Q: What are the two sequences?

A: The target is a RelE/ParE family toxin from a type II toxin-antitoxin system of Bacteroidota, or possibly one domain of it: MEKVVKKVIYSSKFFNDLQTIYLYGYEALGSTIADIFQEKILHLTYGLSYQSYLYPECRHLATKTQIYRNIILDDYLIIYRIKSTKIKVLRVLHGSRKIKTIKAVKKIKTK

The starting binder is a nanobody, numbered sequentially rather than by an antibody scheme: QVQLVESGGGSVQAGGSLRLSCAASGNIDSILNMGWFRQGPGKEREGVASIFRSLGTTYYTDSVKGRFTISQDNAKNTIYLQMNSLKPEDTAMYFCAGSELERIPGGSYSLVHYWGRGTQVTVSS

Folding the sequences together gives this model.
Amino acid sequence: MEKVVKKVIYSSKFFNDLQTIYLYGYEALGSTIADIFQEKILHLTYGLSYQSYLYPECRHLATKTQIYRNIILDDYLIIYRIKSTKIKVLRVLHGSRKIKTIKAVKKIKTK
Amino acid sequence: QVQLVESGGGSVQAGGSLRLSCAASGNIDSILNMGWFRQGPGKEREGVASIFRSLGTTYYTDSVKGRFTISQDNAKNTIYLQMNSLKPEDTAMYFCAGSELERIPGGSYSLVHYWGRGTQVTVSS
Repeated sequence: MEKVVKKVIYSSKFFNDLQTIYLYGYEALGSTIADIFQEKILHLTYGLSYQSYLYPECRHLATKTQIYRNIILDDYLIIYRIKSTKIKVLRVLHGSRKIKTIKAVKKIKTK
Repeated sequence: QVQLVESGGGSVQAGGSLRLSCAASGNIDSILNMGWFRQGPGKEREGVASIFRSLGTTYYTDSVKGRFTISQDNAKNTIYLQMNSLKPEDTAMYFCAGSELERIPGGSYSLVHYWGRGTQVTVSS
């Protein structure tokens, strides 16, 4: 049985976001809780290889084919983009971030 | 190169139990996460349970919480899935998987999955 999975790629900006979230959680709640939250973010993105259409479209990045989607985890949005053979995990942002910041996500390697 | 070998699948009546095993071999030091996935007839593949190797943190899909337990034996490079109180809707091909992040040019990373061939679990009423 052949399985069709998409390759998942993470942007460098996503890892900068992840570091920022980790530091915030470490300062507020300690390293154990920060580690667990970081692992949960990664765990959720690992599943995108085969269930990338499971999550809703990112409302601020509407397209005709609904290729920009997000996983909602607590107050955070994990924003990703679907291509024919690849998934790109673009950012992980607090949902209170300004709409301008969220809309700028589509500029990450679109050209 | 990583190889994953599943065992323990089979047929059982509803309410029964099965234990799946997945032995990992090869260059496994960079595997961050291992887990079990399943695909039922006419359904998309879904994650069932996973374990992060370093902290031992586990994650379960809601439909199996309280019934399935994932565990690891690092000395044998093996993970297990104890499946209790089995229901007909648990019938599926179960796949072992491992994941790692590979650095690629430009400061990006690629997720690499390793998959076993799957083992069938059939639960009859």

Q: Where do they meet?

A: The binder's CDR3 runs along the target strand containing Val8, Ile9 and Tyr10. CDR1 and CDR2 face a helical surface bearing target Glu39, His43 and Tyr46, while the framework meets target Tyr50. All structures and binding effects here are inferred by computation, not observed. Each mutant is compared with the template, the leading design at that point.

Q: Binder Leu111 lies against target Val8 and Tyr46 and forms a backbone hydrogen bond with Val8. What does L111P do?

A: It is predicted to be very damaging, and the mutant cannot be placed reliably on the target. Proline has no amide hydrogen and restricts the backbone, so it probably disrupts the strand pairing.

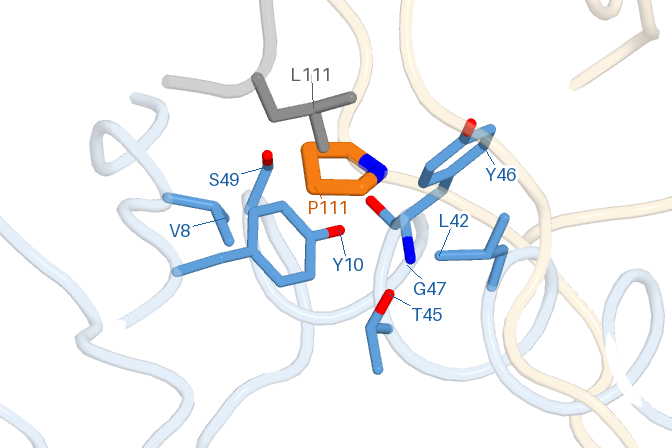
L111P overlaid on the template's pose near target Val8 and Tyr46, with old side chains gray, new ones orange and target residues blue. Here and below, any dashes link polar atoms that lie close in one sampled model; the description keeps to bonds found in a majority of the models.

Q: What about F52M, L101S and L111F together? Besides the Leu111 contacts, Phe52 rests against target Glu39 and His43, and Leu101 against target Tyr10 and Phe15.

A: The mutant ranks far worse, with no trustworthy binding geometry. Three hydrophobic contact residues change size or shape at once, so none can be singled out.

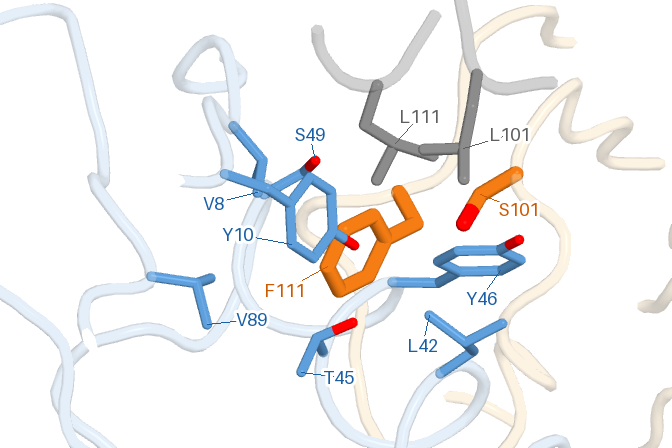
L111F and L101S overlaid on the template's pose, with target Val8, Tyr10 and Tyr46.

Q: Suppose F52Y and L101F are combined with Y59N, where the tyrosine leans on target His43?

A: The modelled interaction gets much weaker, and the docking is uncertain. Asparagine may cover His43 poorly, or the two enlarged side chains may crowd their neighbours.

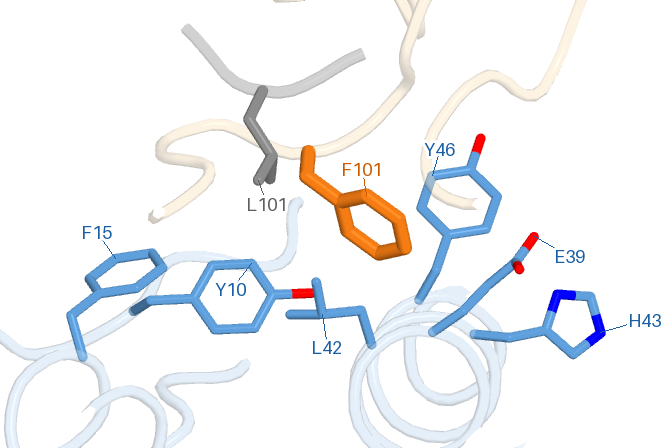
L101F with target Tyr10, Phe15 and Tyr46.

Q: Ser50 hydrogen-bonds to target His43, which Tyr59 also contacts, and Gly107 grazes target Ser12. How do S50A, Y59E and G107V fare?

A: The predicted effect is strongly negative, leaving no dependable pose. A hydroxyl and an aromatic ring disappear beside His43, and valine may restrict a loop shape that glycine allows. Any of these could contribute.

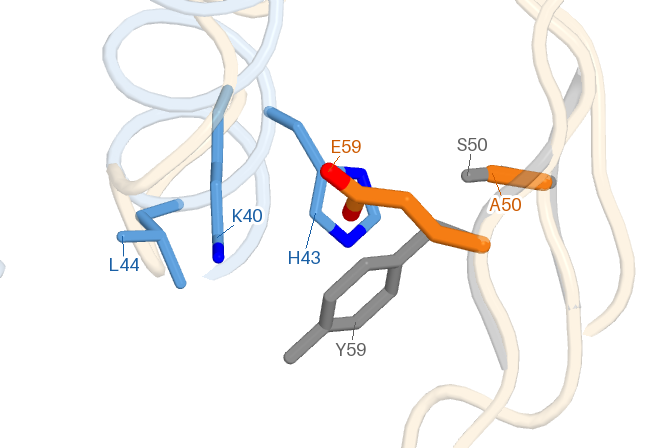
Y59E and S50A overlaid on the template's pose, with target Lys40, His43 and Leu44.

Q: Asn33 sits against target Tyr46, and Ser108 skims the target from Ile9 to Ser12. What happens with N33S and S108L?

A: This mutant is predicted to bind much more weakly, and its position is unresolved. Serine may reach Tyr46 less well, or leucine may suit the partly polar surroundings of position 108 poorly.

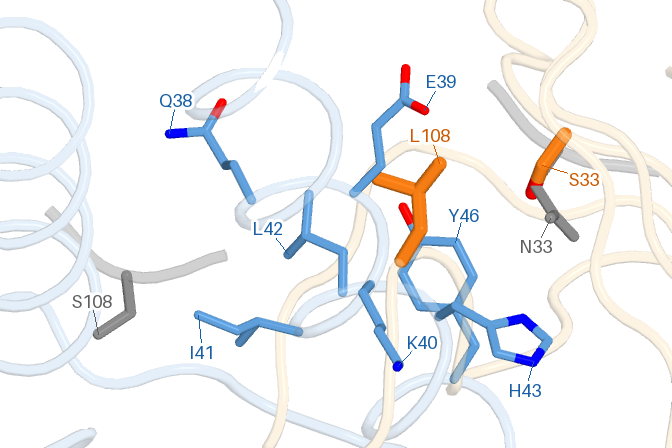
S108L and N33S overlaid on the template's pose, with target Glu39, His43 and Tyr46.

Q: And S50N with Y109F? Ser50 bonds to target His43, while Tyr109 contacts target Tyr10 and Phe15 and shares a backbone hydrogen bond with Tyr10.

A: The pair ranks far worse, with no credible placement. Both replacements look mild, and phenylalanine can make the same backbone bond, so the known contacts do not explain the size of the loss.

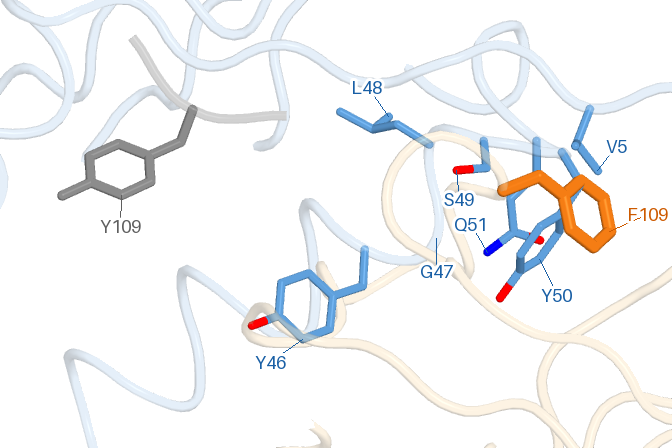
Y109F overlaid on the template's pose, with target Tyr46, Ser49 and Tyr50.

Q: Leu55 touches target Glu39, and Tyr59 target His43. What comes of L55K and Y59K?

A: The mutant is predicted to bind more weakly, and its arrangement is uncertain. Lysine could in principle pair with Glu39, but any such attraction apparently fails to offset losing the leucine and tyrosine.

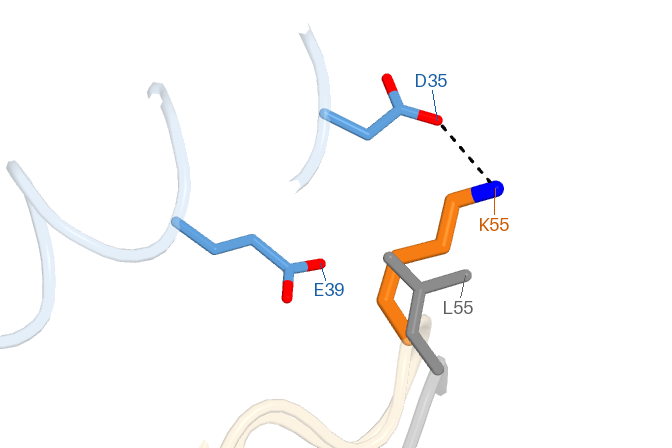
L55K with target Asp35 and Glu39.

Q: Returning to Leu111, between target Val8 and Tyr46, what does L111V do alone?

A: It ranks worse, though less severely than proline, and again has no reliable pose. Valine can still form backbone bonds, which suggests that leucine's length and shape matter too.

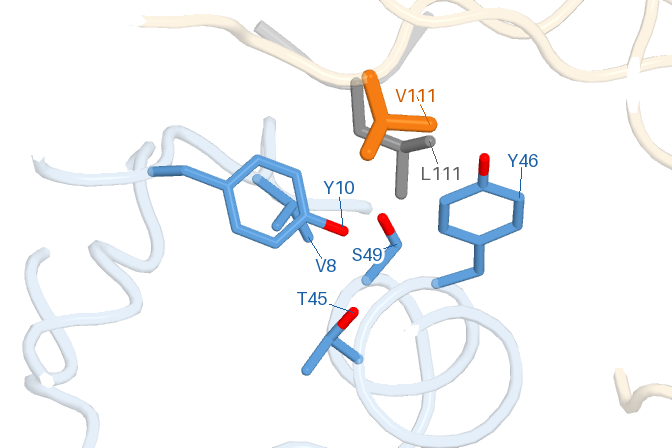
L111V with target Val8, Tyr10 and Tyr46.

Q: How about S50R, T57A and L101Y? Ser50 and Thr57 hydrogen-bond to target His43 and Glu39 respectively, and Leu101 meets target Tyr10 and Phe15.

A: The combination is predicted to be highly damaging, with no convincing complex. Arginine and tyrosine may be too bulky here, and alanine cannot keep threonine's bond, but their effects cannot be separated.

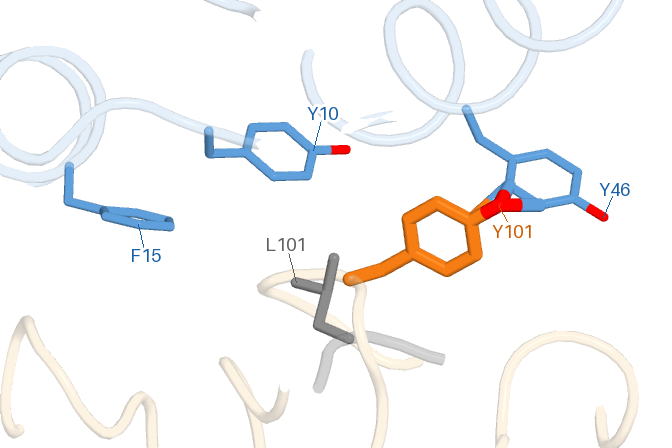
L101Y with target Tyr10, Phe15 and Tyr46.

Q: What does F52N do to the contact with target Glu39 and His43?

A: The modelled interaction becomes far weaker, and the binder has no well-defined position. This single replacement suggests that the broad phenyl ring provides packing against the helix that a small polar amide cannot.

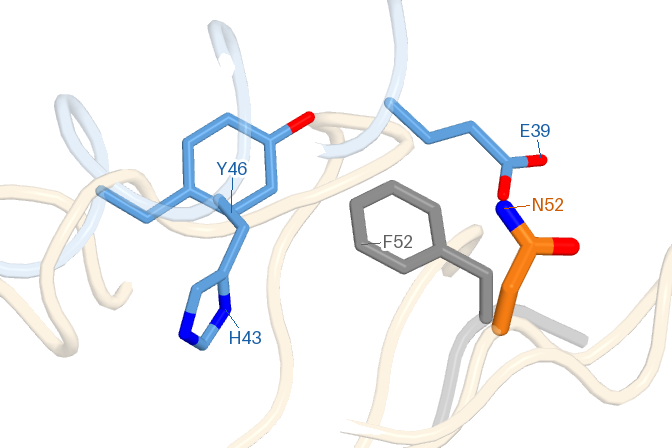
F52N overlaid on the template's pose, with target Glu39, His43 and Tyr46.

Q: What about F52S, G106N and Y109D? Phe52 covers target Glu39 and His43, Gly106 brushes target Ser12, and Tyr109 adjoins target Tyr10 and Phe15.

A: The predicted effect is heavily negative, and the geometry is unreliable. Two aromatic contact residues give way to small polar ones. Losing Phe52 may be enough, judging by F52N.

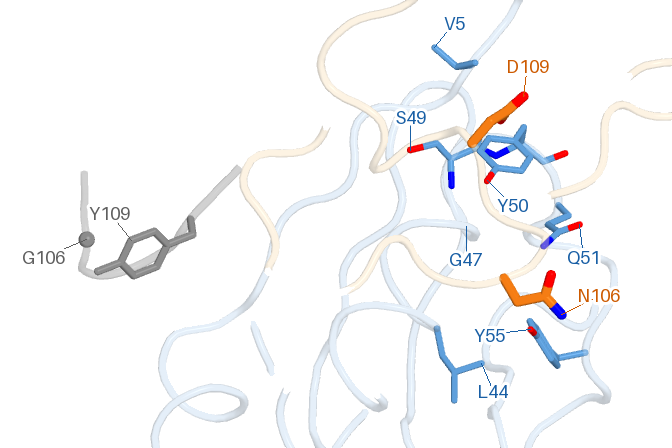
Y109D and G106N overlaid on the template's pose, with target Ser49, Tyr50 and Gln51.

Q: Asn33 contacts target Tyr46, Ile104 target Ile9, and Leu111 target Val8 and Tyr46. How do N33Q, I104S and L111F fare?

A: They rank far worse, without a settled pose. Serine gives up hydrophobic surface beside Ile9, and phenylalanine may fit leucine's space badly, though neither is tested alone.

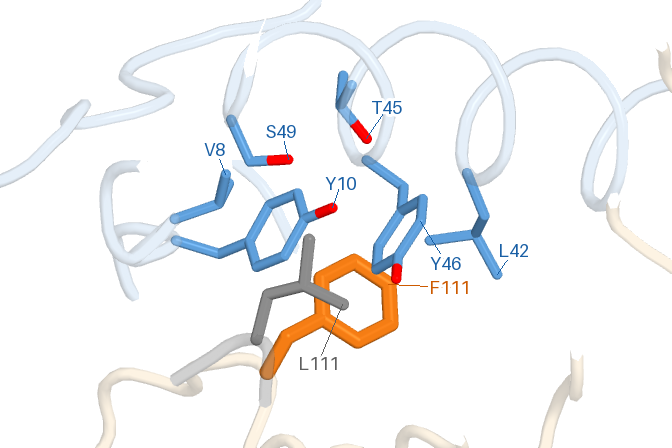
L111F with target Val8, Tyr10 and Tyr46.

Q: Ser108 has only glancing contact with target Ile9 through Ser12. What does S108E do?

A: It is predicted to be advantageous, and this mutant becomes the template. Glu108 lies against target Ile9 and Ser11 and forms a salt bridge with target Lys88, the likely source of the gain. Elsewhere, binder Leu55 gains contact with target Ile36, while binder Ser50 loses its bond to target His43 and binder His113 loses its hold on target Tyr46.

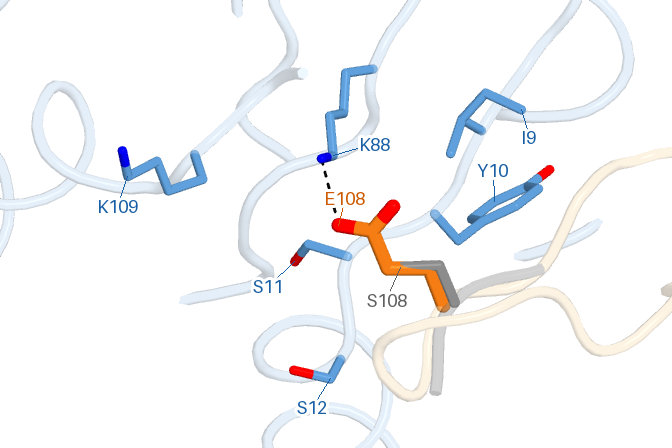
S108E with target Ile9, Ser11 and Lys88.

Q: Ser110 lightly touches target Lys7, Val8 and Ile9. What about S110E?

A: It is predicted to be tolerated, ranking about level, so the template stays. Glu110 meets target Lys7 and Ile9 and makes a salt bridge with Lys7, but binder Leu55 loses contact with target Ile36. These may cancel, and an exposed salt bridge often adds little.

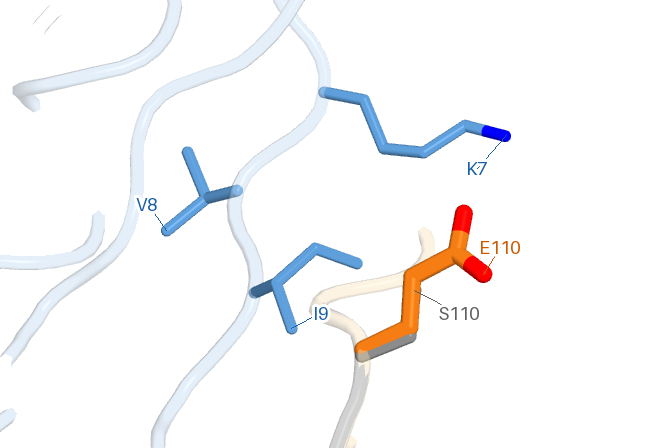
S110E with target Lys7, Val8 and Ile9.

Q: Asn33 and Ser99 both contact target Tyr46, and Thr57 hydrogen-bonds to target Glu39. What follows from N33E, T57V and S99K?

A: The mutant is predicted to bind more tightly, and all three replacements enter the template. Glu33 keeps the Tyr46 contact and adds a hydrogen bond to target His43, while Lys99 also lies against Tyr46. Val57 gives up the Glu39 bond and just reaches target Ile36, and binder Tyr109 gains contact with target Tyr10. The His43 bond is a plausible contributor, but the credit belongs to the set.

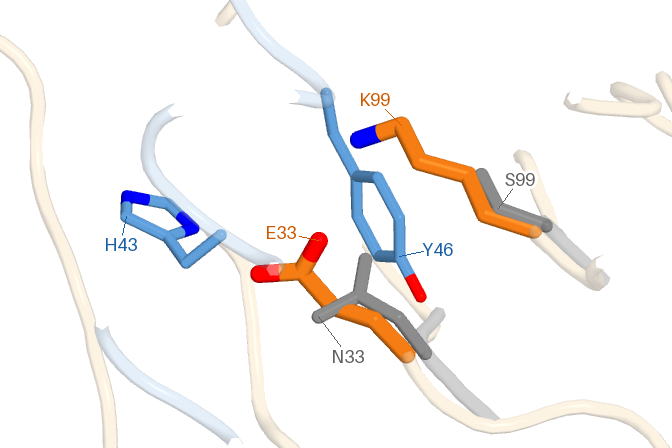
N33E and S99K with target His43 and Tyr46.

Q: Leu55 now rests on target Ile36, and Ser110 still skims target Lys7 through Ile9. What do L55T and S110E do together?

A: The modelled interaction gets stronger, and both are carried into the template. Thr55 contacts target Ile36 and Glu39 and hydrogen-bonds to Glu39, as binder Ser54 loses its own bond to that residue. Binder Val57 settles against Ile36, and Glu110 again pairs with target Lys7. Threonine's methyl and hydroxyl seem suited to this mixed hydrophobic and acidic patch. S110E was neutral alone, but on a different template, so the gain cannot be assigned to L55T with certainty.

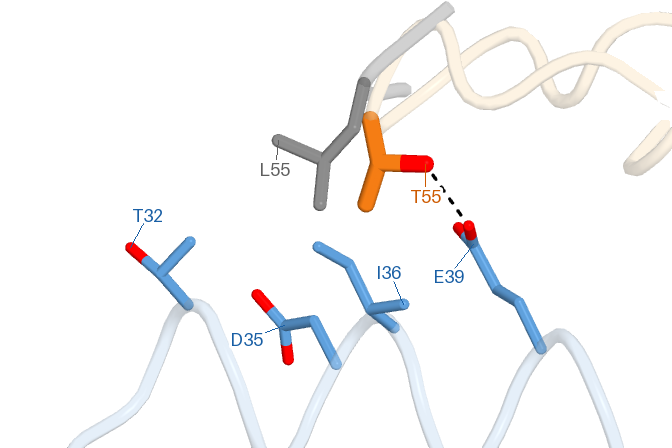
L55T with target Asp35, Ile36 and Glu39.

Q: Ser30 has no lasting target contact, Leu32 grazes target Tyr46, and His113 now only grazes target Ser49. What about S30N, L32A and H113I?

A: The predicted effect is neutral, and the template is unchanged. The new residues remain just as peripheral, which probably explains the tolerance. Binder Leu101 gains contact with target Tyr46, while binder Tyr109 loses some with target Tyr10.

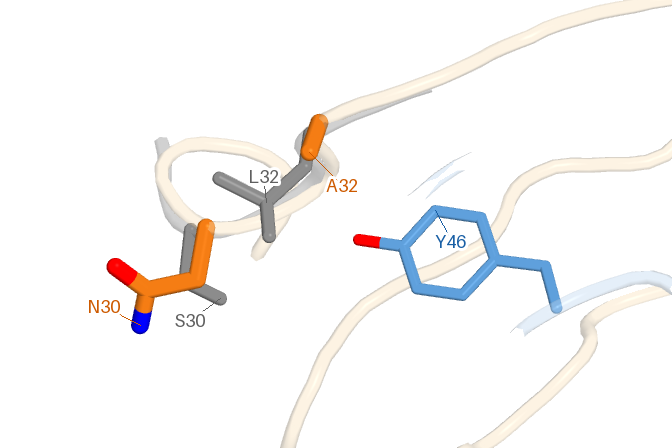
L32A and S30N with target Tyr46.

Q: Which design comes out best overall?

A: The one carrying N33E, L55T, T57V, S99K, S108E and S110E. It ranks far better than the start, and its interface is predicted with confidence: QVQLVESGGGSVQAGGSLRLSCAASGNIDSILEMGWFRQGPGKEREGVASIFRSTGVTYYTDSVKGRFTISQDNAKNTIYLQMNSLKPEDTAMYFCAGKELERIPGGEYELVHYWGRGTQVTVSS

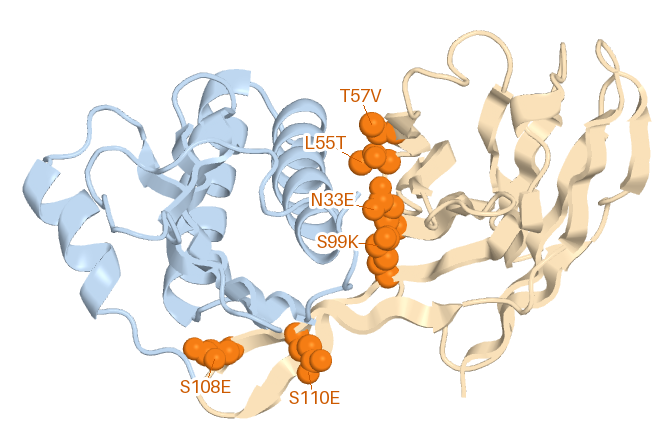
The final complex, with the target pale blue, the binder pale orange and side chains that differ from the start as orange spheres.

Q: What does this target want from a binder?

A: The predictions favor a CDR3 that pairs with the target strand, through backbone bonds from binder Tyr109 to target Tyr10 and from binder Leu111 to target Val8. Single replacements argue for keeping leucine at 111 and a broad ring at 52, against the target helix. Binder Tyr59, Leu101, Ile104 and Tyr109 also supply aromatic or aliphatic packing, though they only change in combinations. Framework Phe37, never varied, meets target Tyr50.

Around this core, the predictions favor glutamate at binder position 108, facing target Lys88, the only gain traced to one replacement. Glutamate at 110 pairs with target Lys7 but shows no benefit alone. Glu33 toward target His43, Lys99 along target Tyr46, and Thr55 and Val57 near target Ile36 are supported as parts of combinations. Binder positions 30, 32 and 113 appear permissive.

The predictions disfavor proline or valine at 111, a small polar residue at 52, lysines at both 55 and 59, and reshaping several hydrophobic contacts at once.